Biochemist: The target is a transcriptional regulator from Streptosporangiaceae: MAPTIRLRDGVPERLKKLFDCSTDMALAETIGIDQSQWSRVARGVSAPGPAFQAQLLLAVEGKDLDFYTLFEVVKGETERRSA

The starting binder is this nanobody, with both chains numbered sequentially: DVQLVESGGGLVQAGGSLRVSCAASGRTSRVKTMGWFRQAPGKEREFVAAINLYNGRTYYADSVKGRFTISRDSAKNTVYLQMNSLKPEDTAVYYCAASRSLRALYIPPESQYKYWGQGTQVTVSS

Computed backbone of the complex, before any changes:
Amino acid sequence: MAPTIRLRDGVPERLKKLFDCSTDMALAETIGIDQSQWSRVARGVSAPGPAFQAQLLLAVEGKDLDFYTLFEVVKGETERRSA
Amino acid sequence: DVQLVESGGGLVQAGGSLRVSCAASGRTSRVKTMGWFRQAPGKEREFVAAINLYNGRTYYADSVKGRFTISRDSAKNTVYLQMNSLKPEDTAVYYCAASRSLRALYIPPESQYKYWGQGTQVTVSS
């Protein structure tokens, strides 16, 4: 299976705290990403595409967060689940 | 849910300075970006300045760059617009506006701002 990119476990909870959001819906709105797309990526059902990656990196601009803080490379041999 | 209240407007001579303030109350955790718009008589409302409340990044209309400064308090509930070197063409009603998105700064059309104050009059006499 080809390598892919996934949102790291725990990132949704970290970002909700950072941006004073109580729900994933509020977080998606804050970032400017469609709520359904956010949900699919956060659950690991869909890989984050280039637009998703760019939108998230723009939202965290000025914070001590970068690509490897938010995302990870996955070789596709073991599933990952966020809590 | 979110209420915005402007203050600090008034009459000032050309070349003078004035500071207007906007206080947010209610469900303020929803407010991610705040800005100022203005509307002169007979003109469309236009963007003046905005600030991202989470990283402090600011944006200004070309007509006010170098003269106006937007800032925020540490609690992220109040923004200020310091207006220096005022000109008669700065005369307008100044509206505070707020957005639920961090991205309202990049292309800040009025439609991205969901909460609006009642406005405060700024009059610059020649």

Structural biologist: All structures and binding effects here are computed predictions, not laboratory measurements.

Biochemist: What do Ser101Asn and Tyr106Phe do in the binder's CDR3?

Structural biologist: They make a far poorer predicted binder than the starting design, our reference. Ser101 only grazes the target's Glu29 and Thr30, while Tyr106 hydrogen-bonds to its Glu61. The variant cannot be placed reliably on the target, so its new contacts are unknown.

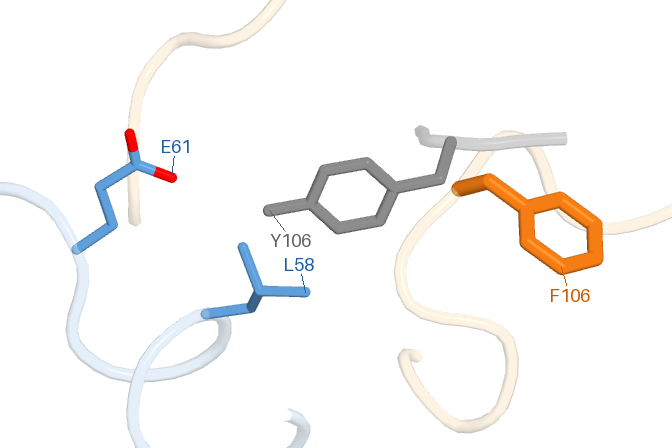
Tyr106Phe is shown near target Leu58 and Glu61, with the old side chain gray, the new one orange and target residues blue. Dashes in these pictures mark polar contacts in a single prediction; some don't hold up in repeat predictions, and the text doesn't count them.

Biochemist: How about Arg57Asn in CDR2, with Ser101Val and Tyr106Met?

Structural biologist: That combination is predicted to destabilize the complex greatly. It removes the groups behind Arg57's salt bridge and Tyr106's hydrogen bond, both to target Glu61. No dependable pose emerges, and I cannot separate the mutations' effects.

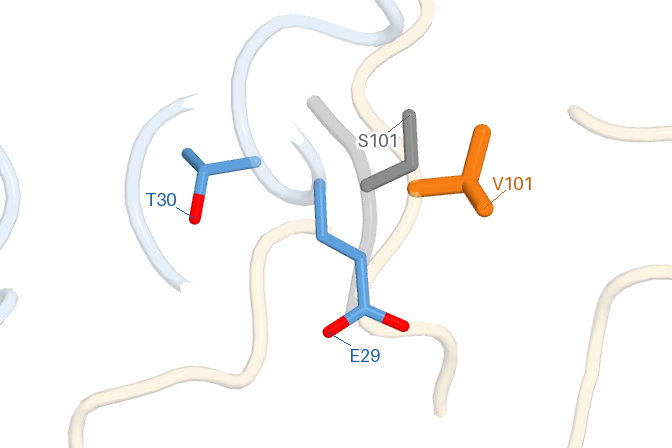
Ser101Val is shown by target Glu29 and Thr30, with the variant laid onto the reference pose.

Biochemist: And Tyr106Phe alone?

Structural biologist: It is a much poorer predicted binder, with no trustworthy placement. Phenylalanine keeps the ring but lacks the hydroxyl that bonds to target Glu61, which suggests that this polar tip matters.

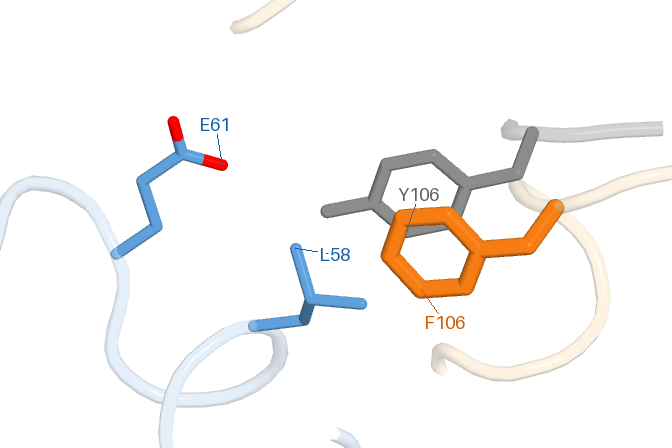
Tyr106Phe is shown beside target Leu58 and Glu61.

Biochemist: What happens with Leu102Met and Tyr106Ser?

Structural biologist: Predicted binding is far poorer, and the pose is uncertain. In the reference, Leu102 in CDR3 nestles against target Phe19, Thr30 and Ala59, and shares a backbone hydrogen bond with Thr30. Flexible methionine may fit less neatly, and serine's hydroxyl probably cannot reach as far as tyrosine's.

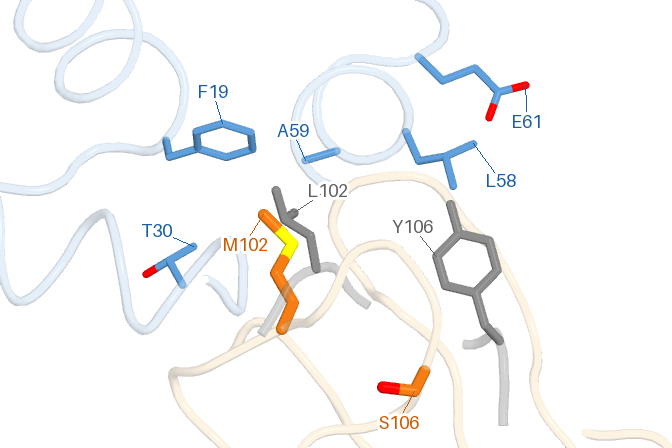
Leu102Met and Tyr106Ser are shown with target Phe19, Thr30, Leu58, Ala59 and Glu61.

Biochemist: What about Arg57Asn, Leu102Trp and Arg103Ser?

Structural biologist: Together they are predicted to destabilize the complex severely. The mutations replace the salt-bridging Arg57, the packed Leu102 and CDR3's Arg103, which hydrogen-bonds to the backbone of target Gly32. Tryptophan may be too bulky, but there is no reliable pose to check that against.

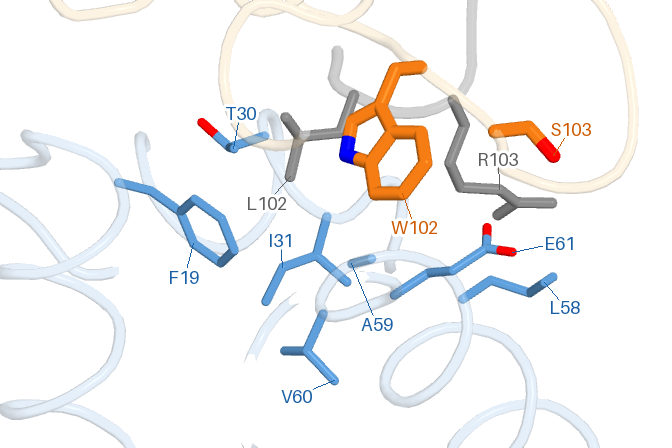
Leu102Trp and Arg103Ser are overlaid on the reference pose near target Phe19, Thr30, Ile31 and Ala59.

Biochemist: How do Tyr54Gly in CDR2 and Arg100Ile in CDR3 fare?

Structural biologist: They give a much poorer predicted binder. In the reference, Tyr54 lies against target Phe19 and Asp20, hydrogen-bonds to both, and bonds through its backbone to target Lys63. Arg100 forms a salt bridge with target Glu29. Losing either the ring or the charge could matter, though the variant's placement is unresolved.

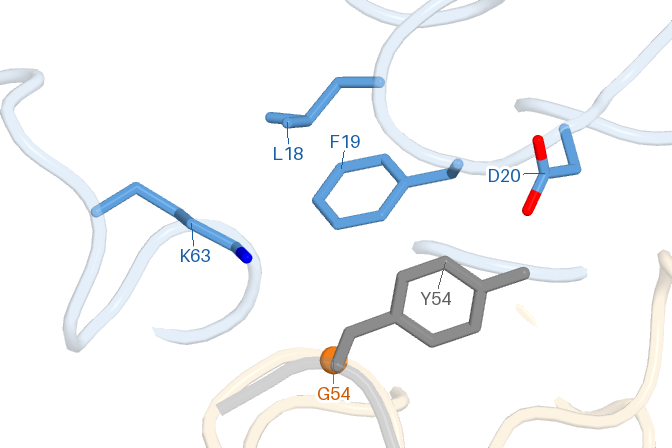
Tyr54Gly is overlaid on the reference pose near target Leu18, Phe19, Asp20 and Lys63.

Biochemist: And Arg57Tyr with Ile107Thr?

Structural biologist: This is a better predicted binder, and it becomes the reference. Tyr57 gives up the salt bridge but rests against the target's loop at Glu61 and Gly62, where a flat ring may fit well. Binder Ser101 also gains a hydrogen bond to the backbone of target Glu29. Position 107 in CDR3 has no steady contact before or after, but either mutation could contribute.

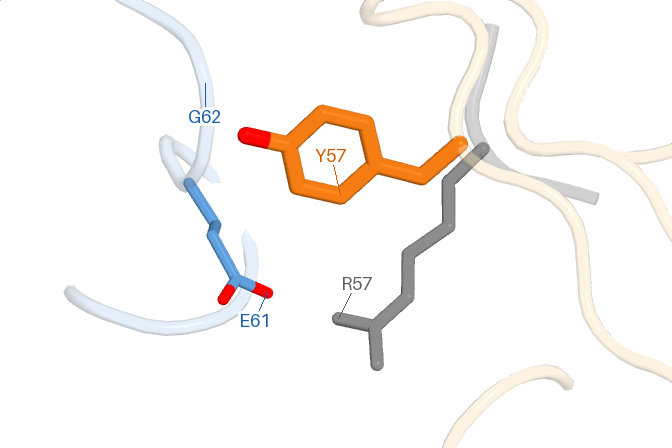
Arg57Tyr is shown with target Glu61 and Gly62.

Biochemist: What does Tyr59Gln do in CDR2?

Structural biologist: It is predicted to destabilize the complex greatly. Tyr59 merely brushes target Glu61, and glutamine makes no lasting contact. Binder Tyr54 also loses its packing against target Asp20, so the ring at 59 may help support the loop.

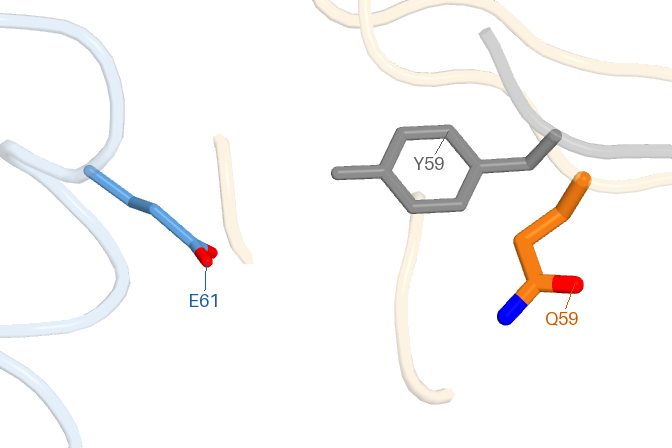
Tyr59Gln is shown near target Glu61.

Biochemist: And Leu105Ala in CDR3?

Structural biologist: That mutation is predicted to stabilize the complex, and it joins Arg57Tyr and Ile107Thr in the reference. Neither leucine nor alanine touches the target consistently, so the contacts do not explain the gain.

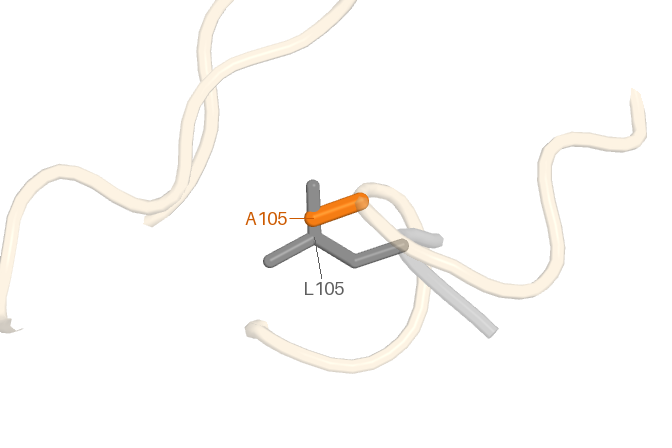
Leu105Ala is shown with no target residue close enough to draw.

Biochemist: What comes of Tyr54Ser, Leu102Ile and Arg103Ala?

Structural biologist: The result is a far poorer predicted binder. Ser54 bonds to target Lys63 but loses tyrosine's contacts with Phe19 and Asp20. Ile102 keeps leucine's contacts except target Ala59, and Ala103 loses the bond to target Gly32. In CDR1, binder Lys32 also stops resting against target Phe19. No single loss can take the blame.

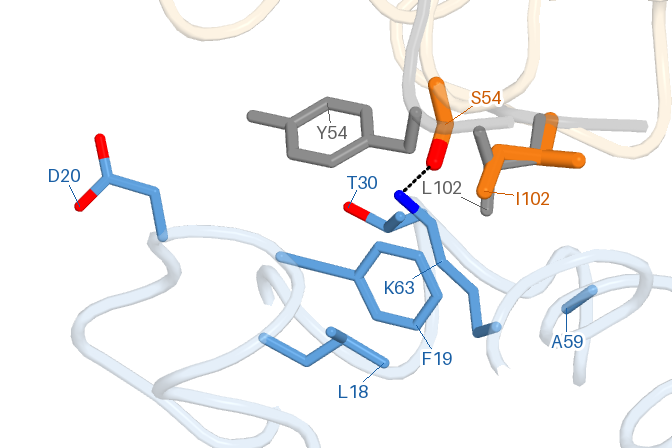
Leu102Ile and Tyr54Ser are shown with target Phe19, Asp20, Thr30, Ala59 and Lys63.

Biochemist: How about Lys32Arg with Leu102Ile?

Structural biologist: Strong destabilization is predicted, with no credible pose. Both original residues sit against target Phe19 and Thr30, so changing them together may disturb that shared patch.

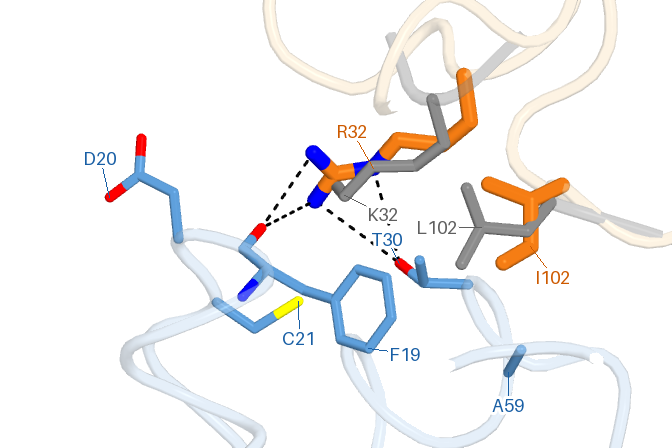
Leu102Ile and Lys32Arg are shown with target Phe19, Asp20, Cys21, Thr30 and Ala59.

Biochemist: And Lys32Arg with Tyr54Ser and Pro109Glu?

Structural biologist: These make a better predicted binder, and all three enter the reference. Where lysine only packed, Arg32 hydrogen-bonds to target Thr30 and the backbone of Phe19, while still leaning on Thr30. Ser54 keeps just the backbone bond to target Lys63, and binder Tyr106 gains a bond to the backbone of target Gln55. Position 109 in CDR3 has no steady contact either way. Arginine's several donors may offset the lost tyrosine contacts, but its effect is not isolated.

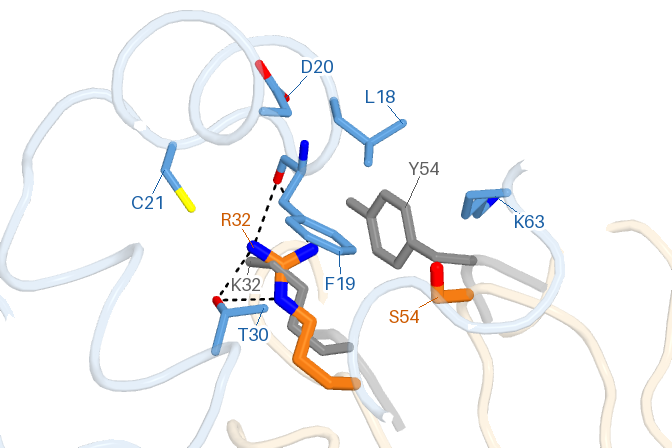
Lys32Arg and Tyr54Ser are shown with target Phe19, Asp20, Thr30 and Lys63.

Biochemist: What do Leu102Ile and Arg103Ala do in this reference?

Structural biologist: They are predicted to destabilize the complex greatly. Ile102 keeps leucine's partners, but Ala103 only skims the target, losing arginine's hydrogen bond and packing at Gly32. Binder Arg32, Ser54 and Tyr106 also lose their bonds to target Thr30, Lys63 and Gln55, respectively, which suggests a shift across the interface.

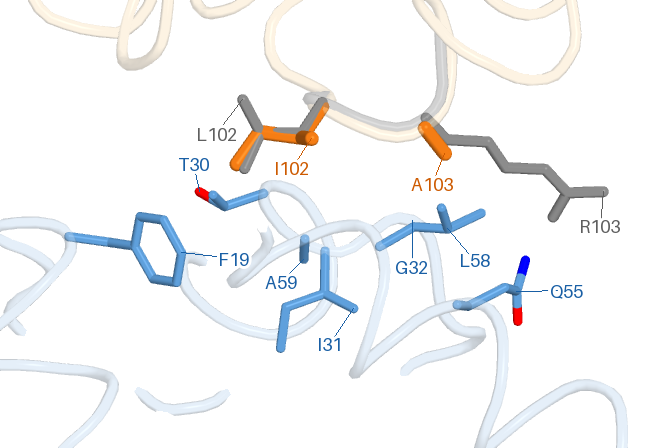
Leu102Ile and Arg103Ala are shown with target Phe19, Thr30, Gly32, Gln55 and Ala59.

Biochemist: What about Arg32Tyr and Leu102Ala?

Structural biologist: That variant is a much poorer predicted binder. Tyr32 touches target Phe19 and Thr30 without arginine's hydrogen bonds. Ala102 keeps the backbone bond but packs only against target Ala59, probably being too small to fill the site. Binder Arg103 gains contacts with target Ile31 and Gln55, but Ser54's backbone bond, Tyr57's packing and Arg100's salt bridge disappear.

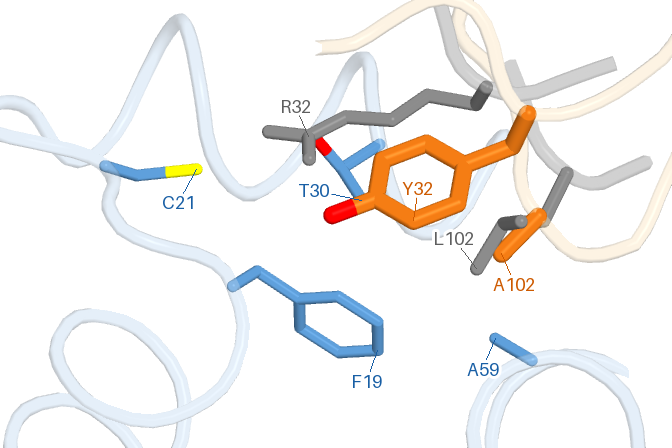
Leu102Ala and Arg32Tyr are shown with target Phe19, Cys21, Thr30 and Ala59.

Biochemist: How do Asn55Gly in CDR2 and Tyr106Glu fare?

Structural biologist: Predicted binding is far poorer, without a dependable placement. In the reference, Asn55 bonds to the backbone of target Glu61, while Tyr106 bonds to that of Gln55 and lies against target Leu58. Glycine may loosen the loop, and charged glutamate seems ill suited to a leucine surface.

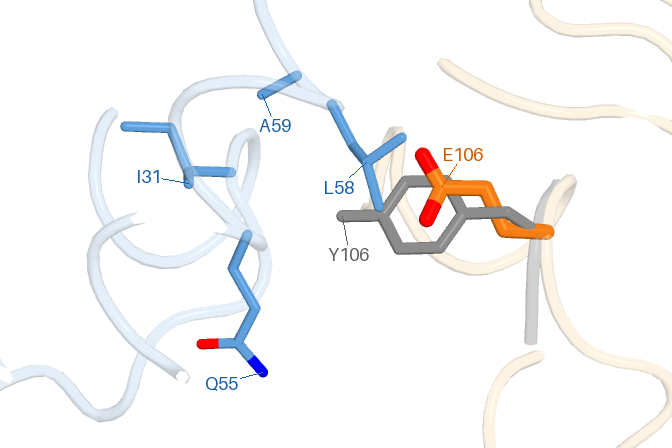
Tyr106Glu is overlaid on the reference pose near target Ile31, Gln55, Leu58 and Ala59.

Biochemist: And Val31Ile in CDR1, with Leu102Ile and Arg103Ala?

Structural biologist: A large destabilization is predicted. Position 31 has no steady contact with either side chain, and Ile102 retains leucine's partners. Ala103 again gives up the hold on target Gly32, and binder Tyr106 loses its bond to target Gln55, which may together account for the drop.

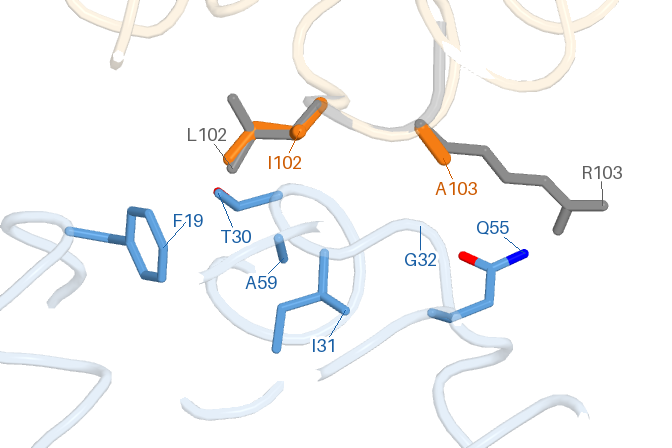
Leu102Ile and Arg103Ala are shown with target Phe19, Thr30, Ile31, Gly32, Gln55 and Ala59.

Biochemist: Which design is best overall?

Structural biologist: The reference carrying Lys32Arg, Tyr54Ser, Arg57Tyr, Leu105Ala, Ile107Thr and Pro109Glu. It is a far better predicted binder than the start, with a confidently modelled interface: DVQLVESGGGLVQAGGSLRVSCAASGRTSRVRTMGWFRQAPGKEREFVAAINLSNGYTYYADSVKGRFTISRDSAKNTVYLQMNSLKPEDTAVYYCAASRSLRAAYTPEESQYKYWGQGTQVTVSS

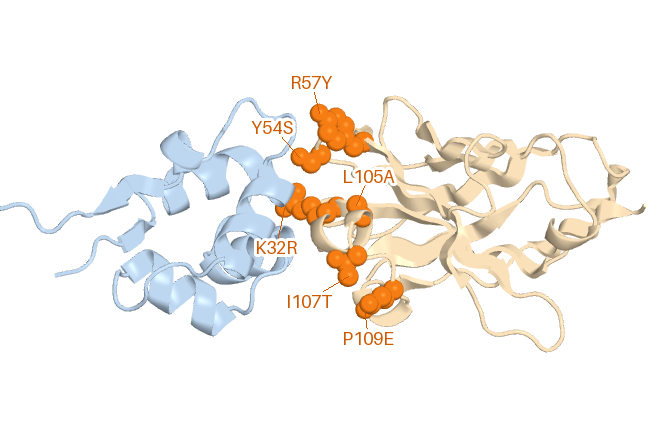
The final complex is shown with the target pale blue, the binder pale orange and side chains that differ from the start as orange spheres.

Biochemist: So what does this target want from a binder?

Structural biologist: The predictions favor a hydrophobic contact surrounded by hydrogen bonds, many to the target's backbone. Leucine at binder position 102 sits against target Phe19, Thr30 and Ala59, and tyrosine at 106 offers a ring to target Leu58 and a hydrogen bond to Gln55. Arginines suit 32, 100 and 103, reaching the target's Phe19 and Thr30, its Glu29 and its Gly32, respectively. Small polar residues at 54, 55 and 101 add hydrogen bonds, and tyrosine at 57 covers target Glu61 without needing a salt bridge.

The clearest lessons come from single mutations: the predictions favor alanine over leucine at 105, and disfavor phenylalanine at 106 and glutamine at 59. They also argue against replacing Leu102 or Arg103, though those changes appear only in combinations.